# Designing a minibinder against a DUF1990 domain-containing protein

The starting design is an 89-residue minibinder that rests its third and fourth helices against the target, a DUF1990 domain-containing protein from Corynebacterium hindlerae.

Target sequence: MAPVTYPQKYIGISRNLSTHQGLLEAAGWHCFRIRSRIGTGKAAFETACGRLMAWEMQRHAGLRPLIDDHTVTLHLGPIKHRCFIVHAEQTAESACASYGTMPGHWESGEESFRVWMEADAVWAECAAFSRPQSWVTKIGGPVARLGQRIMARRYLGALVTSD

Starting binder sequence: GKEEEEFIKIVLELVKKKKPELSLEDIKDLKEGKKGPAIDILENLLFDEVDKIPISFDTKVKIYVKIDFLLNKNRDEIVEKVSKIIKAN

Predicted structure:
């Protein structure tokens, strides 16, 4: 069984969030999806995929990822959060990475990042479901949710390849 | 205040511009005026516009925080006016 903080039946569904968002919200999960156009052309696509798969989004946001098998520990100063790598796949047409929170994380939930092309346009998406797990984020409520969306936009910004 | 009036005008104009690109689910939520979902949709639209500006991330964050404050401070009026725009076709 994957060592995630949310029900096993939800593992991987952040990759199909549009299909499952109603169910998740009815069950008390917060959901968001953010899409942005990050570049143009195959070179931009390949660069973005490489950055996604190499943890550059997290480093760009100031985190230090330490990977051990299927687990990543994300360090930000004295704070560390462990995530389970639910999915990591790269094809000629797309790249996708999904991370679920492990015990001790401030949030319970999963997020997926995807890079793909439509014609020559390179797109990236963050899709996530989450809810507070620690008293810190329960107190922070709406502020914590805004912070999650801001951080997701920071992550996607690391994939941009144009000047 | 004048700042709030200008902000609301910006939100309404953005909704008019982006309406053809909204999903059916987003249209329904905006039309029904459910304040939580409607504010989330509007915030994403506004944040998308901020993301197009070639400024530092730290500056973007200050703007995001200001947008979130203005949306929530004026949520009843904004949601009502947006719903009217969506219903007007």
């Amino acid at each position: 069984m994957a060592p995630v903080t949310y029900p096993q039946k939800y593992i991987g569904i952040s990759r199909n969030l549009s299909t499952h968002q109603g169910l998740l919200e009815a069950a008390g999960w917060h959901c968001f999806r953010i899409r942005s156009r990050i570049g143009t052309g195959k070179a931009a696509f390949e660069t973005a995929c490489g950055r996604l798969m190499a943890w550059e989004m997290q480093r760009h946001a100031g985190l230090r990822p330490l990977i051990d098998d299927h687990t990543v520990t994300l360090h930000l100063g004295p704070i560390k959060h462990r995530c389970f790598i639910v999915h990591a796949e790269q094809t000629a047409e797309s790249a996708c990475a999904s991370y679920g929170t492990m015990p001790g994380h401030w949030e319970s939930g999963e997020e997926s990042f995807r890079v793909w092309m439509e014609a020559d346009a390179v797109w990236a998406e963050c899709a996530a479901f989450s809810r507070p797990q620690s008293w810190v984020t329960k107190i922070g409520g709406p502020v914590a949710r805004l912070g999650q969306r801001i951080m997701a936009r920071r992550y996607l910004g690391a994939l941009v390849t144009s000047d | 205040g004048k700042e709030e009036e200008e902000f609301i005008k910006i939100v309404l104009e953005l909704v008019k511009k982006k309406k053809p690109e909204l999903s059916l689910e987003d249209i329904k939520d905006l039309k029904e005026g459910k304040k939580g979902p409607a504010i989330d949709i509007l915030e994403n639209l506004l944040f998308d516009e901020v993301d197009k500006i070639p400024i530092s991330f730290d500056t973007k964050v200050k703007i995001y925080v200001k947008i979130d404050f203005l949306l929530n401070k004026n949520r009843d009026e904004i949601v009502e006016k947006v719903s009217k725009i969506i219903k007007a076709n």

On binder helix 3, Glu43 forms a salt bridge with target Arg149, Asp48 and Asp51 pair with target Arg153, and Phe47 lies against target Leu146 and Arg153. On binder helix 4, Phe57, Val61 and Tyr64 gather around target Ile150, Phe57 also reaches target Arg154, and Asp68 meets target Leu146. Every structure and every verdict on binding here comes from computation, not experiment. Each variant is made from the working design, the best so far, and compared with it.

1. What does F47Y, in helix 3, do to the starting design? Predicted binding is reduced. Binder Phe47 lay against target Leu146 and Arg153, but the tyrosine variant cannot be placed reliably, so its contacts are unknown. The added hydroxyl may be awkward beside a nonpolar leucine in this setting. The starting design remains the working design.

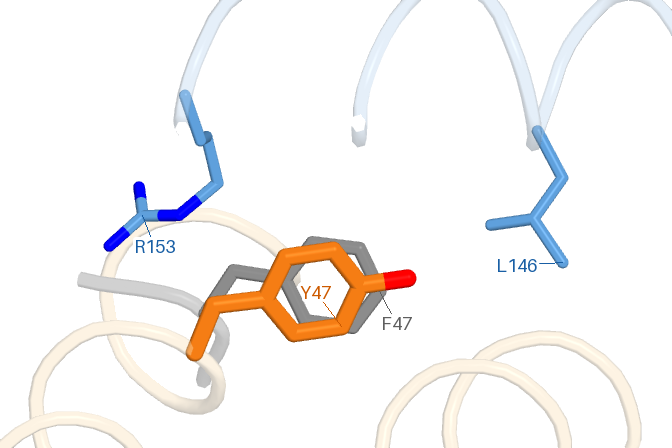
F47Y beside target Leu146 and Arg153, with the old side chain in gray, the new one in orange and target residues in blue. Throughout, dashed lines are the polar contacts of just the one model drawn; a bond that most other predictions lack is treated as absent in the text.

2. How does S23H, in the loop before helix 2, fare? The modelled interface improves greatly. Binder Ser23 had no lasting contact, whereas His23 nestles against target Arg35, Glu118 and Trp123 and hydrogen-bonds to Glu118. The larger, polar ring probably supplies both the reach and the chemistry to anchor this loop on the target's strands. S23H is carried forward.

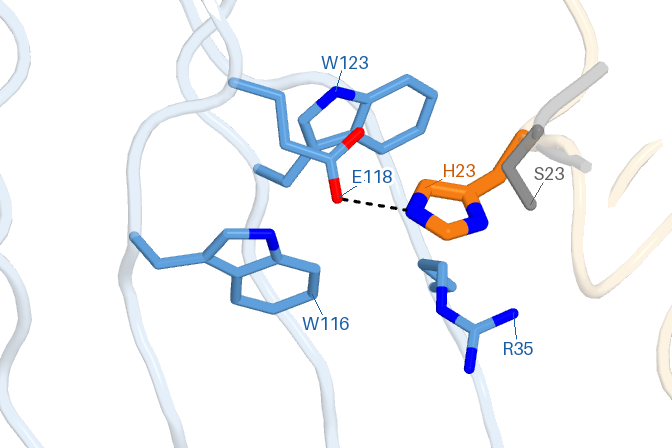
S23H near target Arg35, Trp116, Glu118 and Trp123, with the old binder superimposed on the new pose.

3. What follows from E43Y+F47Y, both in helix 3? Predicted binding is improved. Binder position 43 trades its salt bridge with target Arg149 for packing against that residue. Binder Tyr47 keeps the contacts with target Leu146 and Arg153 and adds packing and a hydrogen bond to Arg149. Elsewhere, binder Asn44 gains contact with target Ile34, while binder Asp68 leaves target Leu146. Aromatic rings can lie favorably along arginine, and the earlier setback with F47Y suggests that Tyr43 helps, but the background has changed and Tyr43 is not tested alone. Both replacements are kept.

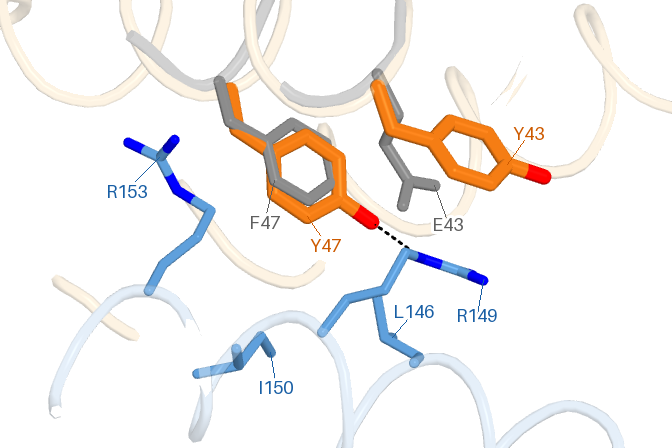
E43Y+F47Y with target Leu146, Arg149, Ile150 and Arg153.

4. What happens with L22M+N44Q, in the loop and helix 3? The modelled interface deteriorates. Binder residue 22 only grazes target Trp123 either way. Binder Asn44 touched target Ile34 and hydrogen-bonded to the Arg35 backbone and to Arg153, whereas Gln44 retains only a side-chain bond to Arg153. The longer amide may overshoot a closely fitted site, although the second replacement and contact shifts elsewhere cloud that inference. Neither replacement is kept.

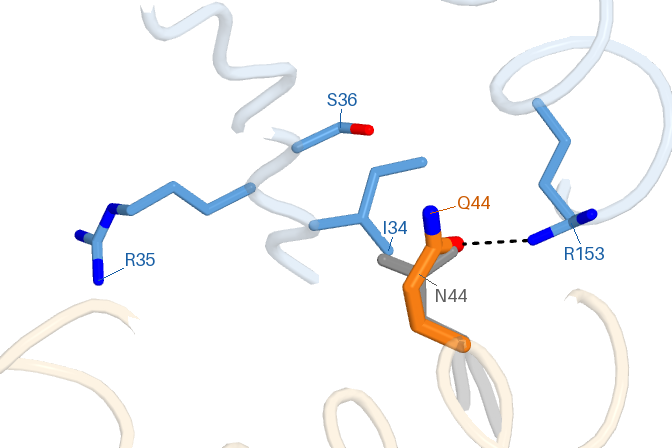
N44Q among target Ile34, Arg35, Ser36 and Arg153.

5. What is the effect of P37Y, in helix 3? Predicted binding is essentially unchanged. Binder Pro37 rested against target Gln21. Tyr37 preserves that contact, hydrogen-bonds to Gln21 and reaches target Arg33. The added contacts bring no clear benefit, perhaps because they only repay the cost of taking polar groups out of water. Pro37 stays.

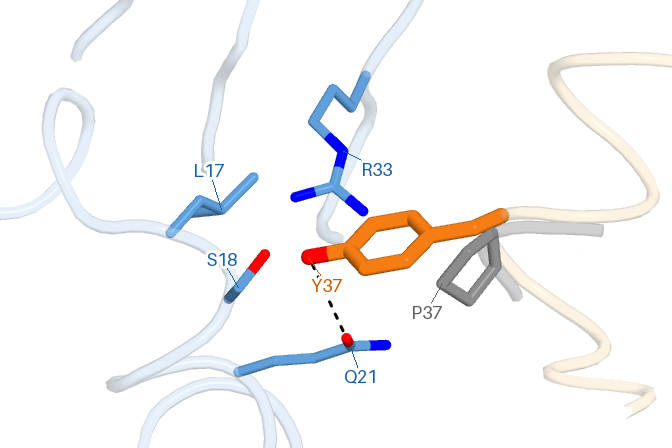
P37Y beside target Leu17, Ser18, Gln21 and Arg33.

6. How does L22Y+D51Q, in the loop and helix 3, compare with the working design? Predicted binding is reduced. Binder Tyr22, like the leucine, merely brushes target Trp123. Neutral Gln51 gives up the binder's salt bridge from Asp51 to target Arg153, and the backbone of binder Asn44 also loses its hydrogen bond to that arginine. Weaker engagement of Arg153 plausibly outweighs the contacts gained elsewhere, though Tyr22 could share the blame. The variant is set aside.

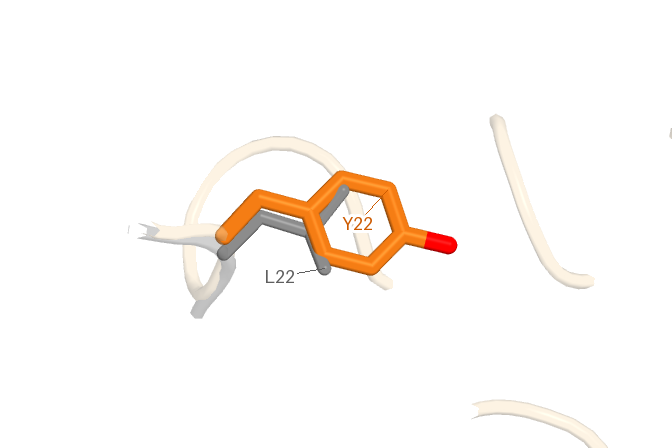
L22Y, with no target residue near enough to be drawn.

7. What comes of L22Y+D26V, in the loop and helix 2? The modelled interface deteriorates sharply. No dependable pose emerges, so the new contacts cannot be read. Binder Asp26 had formed a salt bridge with target Arg35, which valine cannot do. That loss is a likely cause, but it cannot be separated from the effect of binder Tyr22. The working design stands.

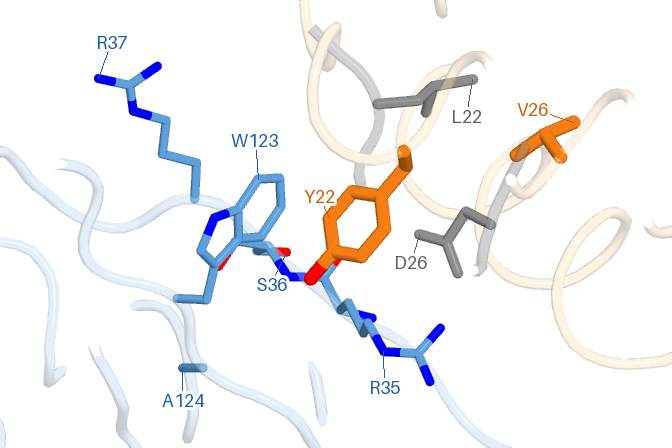
L22Y+D26V superimposed on the earlier design's pose, near target Arg35, Ser36, Arg37, Trp123 and Ala124.

8. Where does H23M+E25D, also in the loop and helix 2, lead? Predicted binding is greatly reduced. Binder Met23 lies against target Arg35, Trp116 and Trp123, but lacks the histidine's packing and hydrogen bond with Glu118. Binder Asp25, shorter than glutamate, scarcely reaches target Arg35. Together with the S23H result, this suggests that position 23 needs polar bonding as well as bulk, although Asp25 may contribute. Both replacements are dropped.

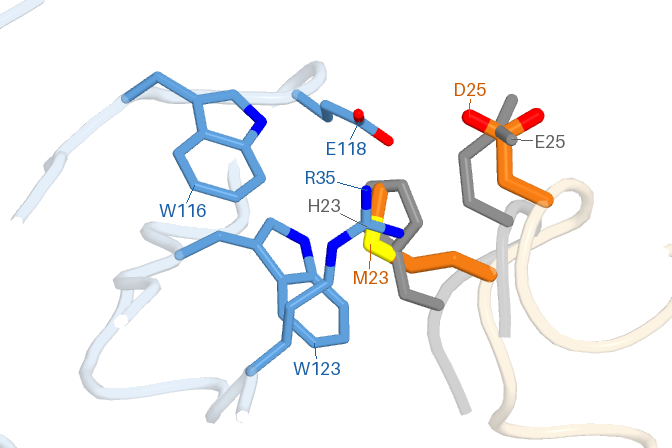
H23M+E25D with target Arg35, Trp116, Glu118 and Trp123.

9. What does A38V+Y47F, within helix 3, produce? A large improvement in predicted binding. Binder residue 38 has no persistent target contact as alanine or valine, and restored Phe47 keeps target Leu146 and Arg153 while releasing Arg149. Binder Asp40 gains a salt bridge with that arginine and packing against target Arg33. Binder Asp68 exchanges target Arg149 for Leu146, and binder Glu25 loosens from target Arg35. Valine might adjust how the helix sits, or removing the hydroxyl might free Arg149 for Asp40, so neither replacement earns sole credit. Both enter the working design.

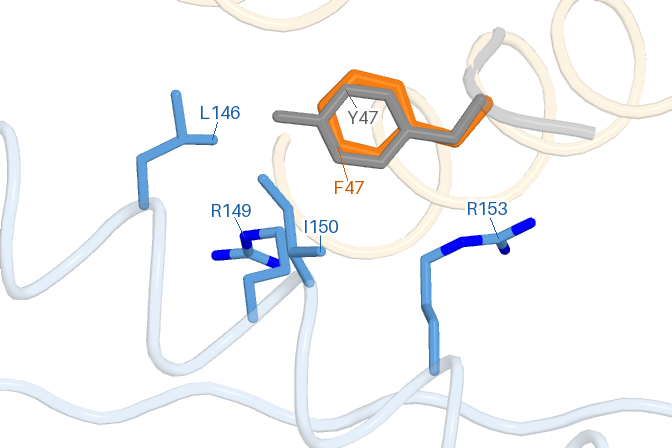
Y47F beside target Leu146, Arg149, Ile150 and Arg153.

10. How does P37L+F57L, in helices 3 and 4, turn out? The modelled interface deteriorates. Binder Leu37 still meets target Gln21, but Leu57 loses the phenylalanine's light touch on target Ile150 and Arg154. Binder Asp40 also stops packing against target Arg33. These modest changes do not reveal which replacement matters more, and neither is retained.

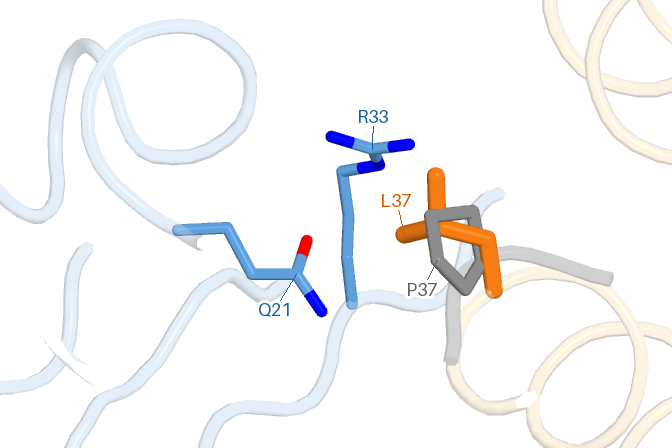
P37L near target Gln21 and Arg33.

11. What results from D26Q+D51I, in helices 2 and 3? Predicted binding is much reduced. Binder Gln26 contacts target Arg35 and hydrogen-bonds to its backbone, and binder Ile51 leans on target Arg153, but the salt bridges from these positions are gone. The bridge from binder Asp29 to target Arg33 disappears too. Neutral contacts appear to be poor substitutes for charge pairing on this arginine-rich surface. The aspartates stay.

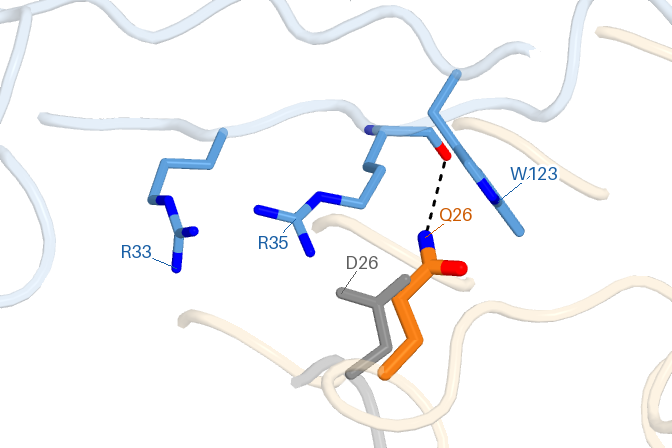
D26Q with target Arg33, Arg35 and Trp123.

12. How does the design respond to E25I+D40G, in helices 2 and 3? Its modelled interface deteriorates severely. Binder Ile25 makes fuller contact with target Arg35. However, binder Asp40 had packed against target Phe32 and Arg33, hydrogen-bonded to the Arg33 backbone and paired with Arg149, while Gly40 only skims Arg149. Binder Asn44 also loses its bond to the target's Arg35 backbone. Removing a side chain that links the target's strand and helix probably dominates, and glycine may also loosen the binder's helix. The variant is discarded.

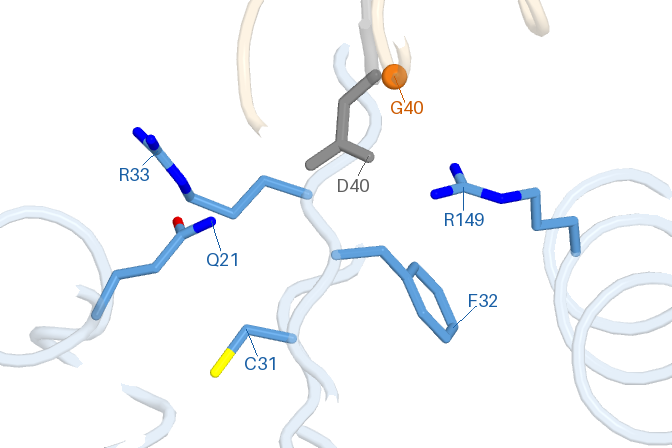
D40G among target Gln21, Cys31, Phe32, Arg33 and Arg149.

13. What about D48E+D51I, about a turn apart in helix 3? Predicted binding is strongly reduced. Both new binder side chains touch target Arg153, but neither forms a salt bridge, even though Glu48 keeps its negative charge. Binder Asn44 loses its backbone bond to the same arginine, and extra packing by binder Phe47 and Phe57 does not compensate. The placement of the charge may therefore matter, although D48E is not tested alone. The working design is left as it is.

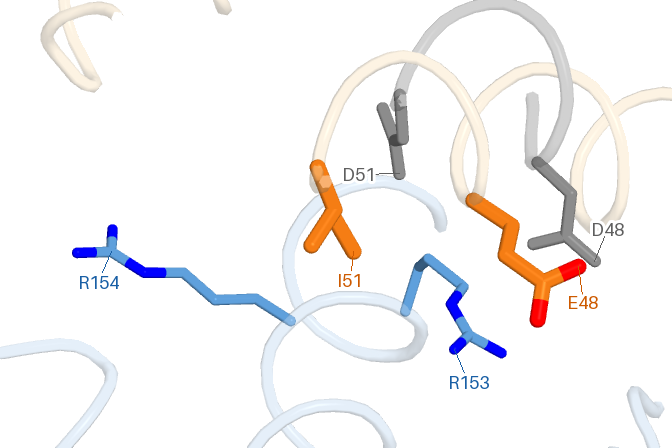
D48E+D51I beside target Arg153 and Arg154.

14. What does D40L, in helix 3, do on its own? The modelled interface deteriorates drastically, and the variant has no trustworthy placement. Leucine resembles aspartate in shape but can neither pair with target Arg149 nor accept a side-chain hydrogen bond from the target's Arg33 backbone. This single replacement isolates the importance of binder Asp40, most likely through its carboxylate. Asp40 is retained.

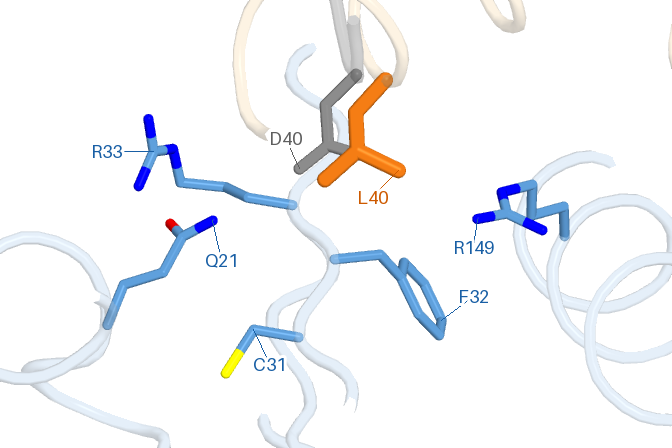
D40L with target Gln21, Cys31, Phe32, Arg33 and Arg149.

15. How does P37K+F57M, in helices 3 and 4, perform? Predicted binding is reduced by a wide margin. Binder Lys37 makes only glancing contact with target Ser18 and Gln21, where proline sat against Gln21, and binder Met57 loses the faint contacts with target Ile150 and Arg154. A positive charge may be unwelcome near so many target arginines, but the contacts alone do not explain the size of the drop. Neither replacement is adopted.

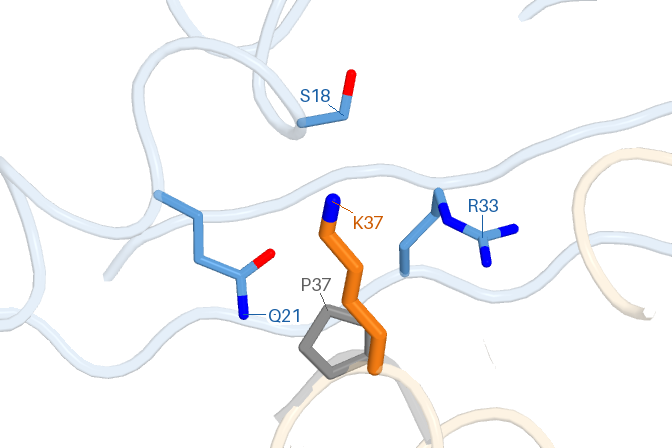
P37K near target Ser18, Gln21 and Arg33.

The best design overall is variant 9, which carries S23H+A38V+E43Y relative to the start, with position 47 back at phenylalanine. Its interface is modelled with confidence, and its predicted binding is greatly improved over the starting design.

Final binder sequence: GKEEEEFIKIVLELVKKKKPELHLEDIKDLKEGKKGPVIDILYNLLFDEVDKIPISFDTKVKIYVKIDFLLNKNRDEIVEKVSKIIKAN

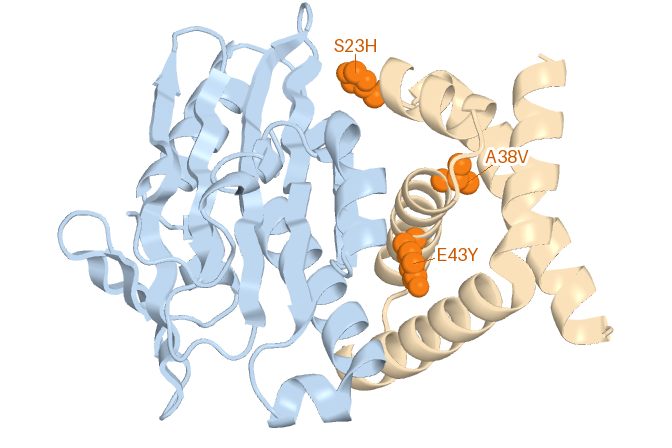
The whole final complex, with the target in pale blue, the binder in pale orange and side chains that differ from the start as orange spheres.

Against this target, the predictions favor well-placed acidic side chains facing its arginines: binder Asp26 with target Arg35, Asp29 with Arg33, Asp40 with Arg149, and Asp48 and Asp51 with Arg153. They also favor histidine at binder position 23, where it combines packing with a hydrogen bond to target Glu118, and a short amide at position 44. Single replacements support His23 and Asp40, while most other preferences rest on paired replacements or on contacts alone.

Around this polar core, the favored binder lays Tyr43 against target Arg149, Phe47, Val65 and Asp68 against target Leu146, and Tyr64 against target Ile150. It carries Val38 without a steady target contact and tolerates proline or tyrosine at position 37. The predictions argue against neutralizing the interface aspartates and, less certainly, against lengthening binder Asn44 or Asp48, putting methionine at 23 or lysine at 37, or giving up Phe57. Added nonpolar contact is not expected to make up for lost salt bridges on this surface.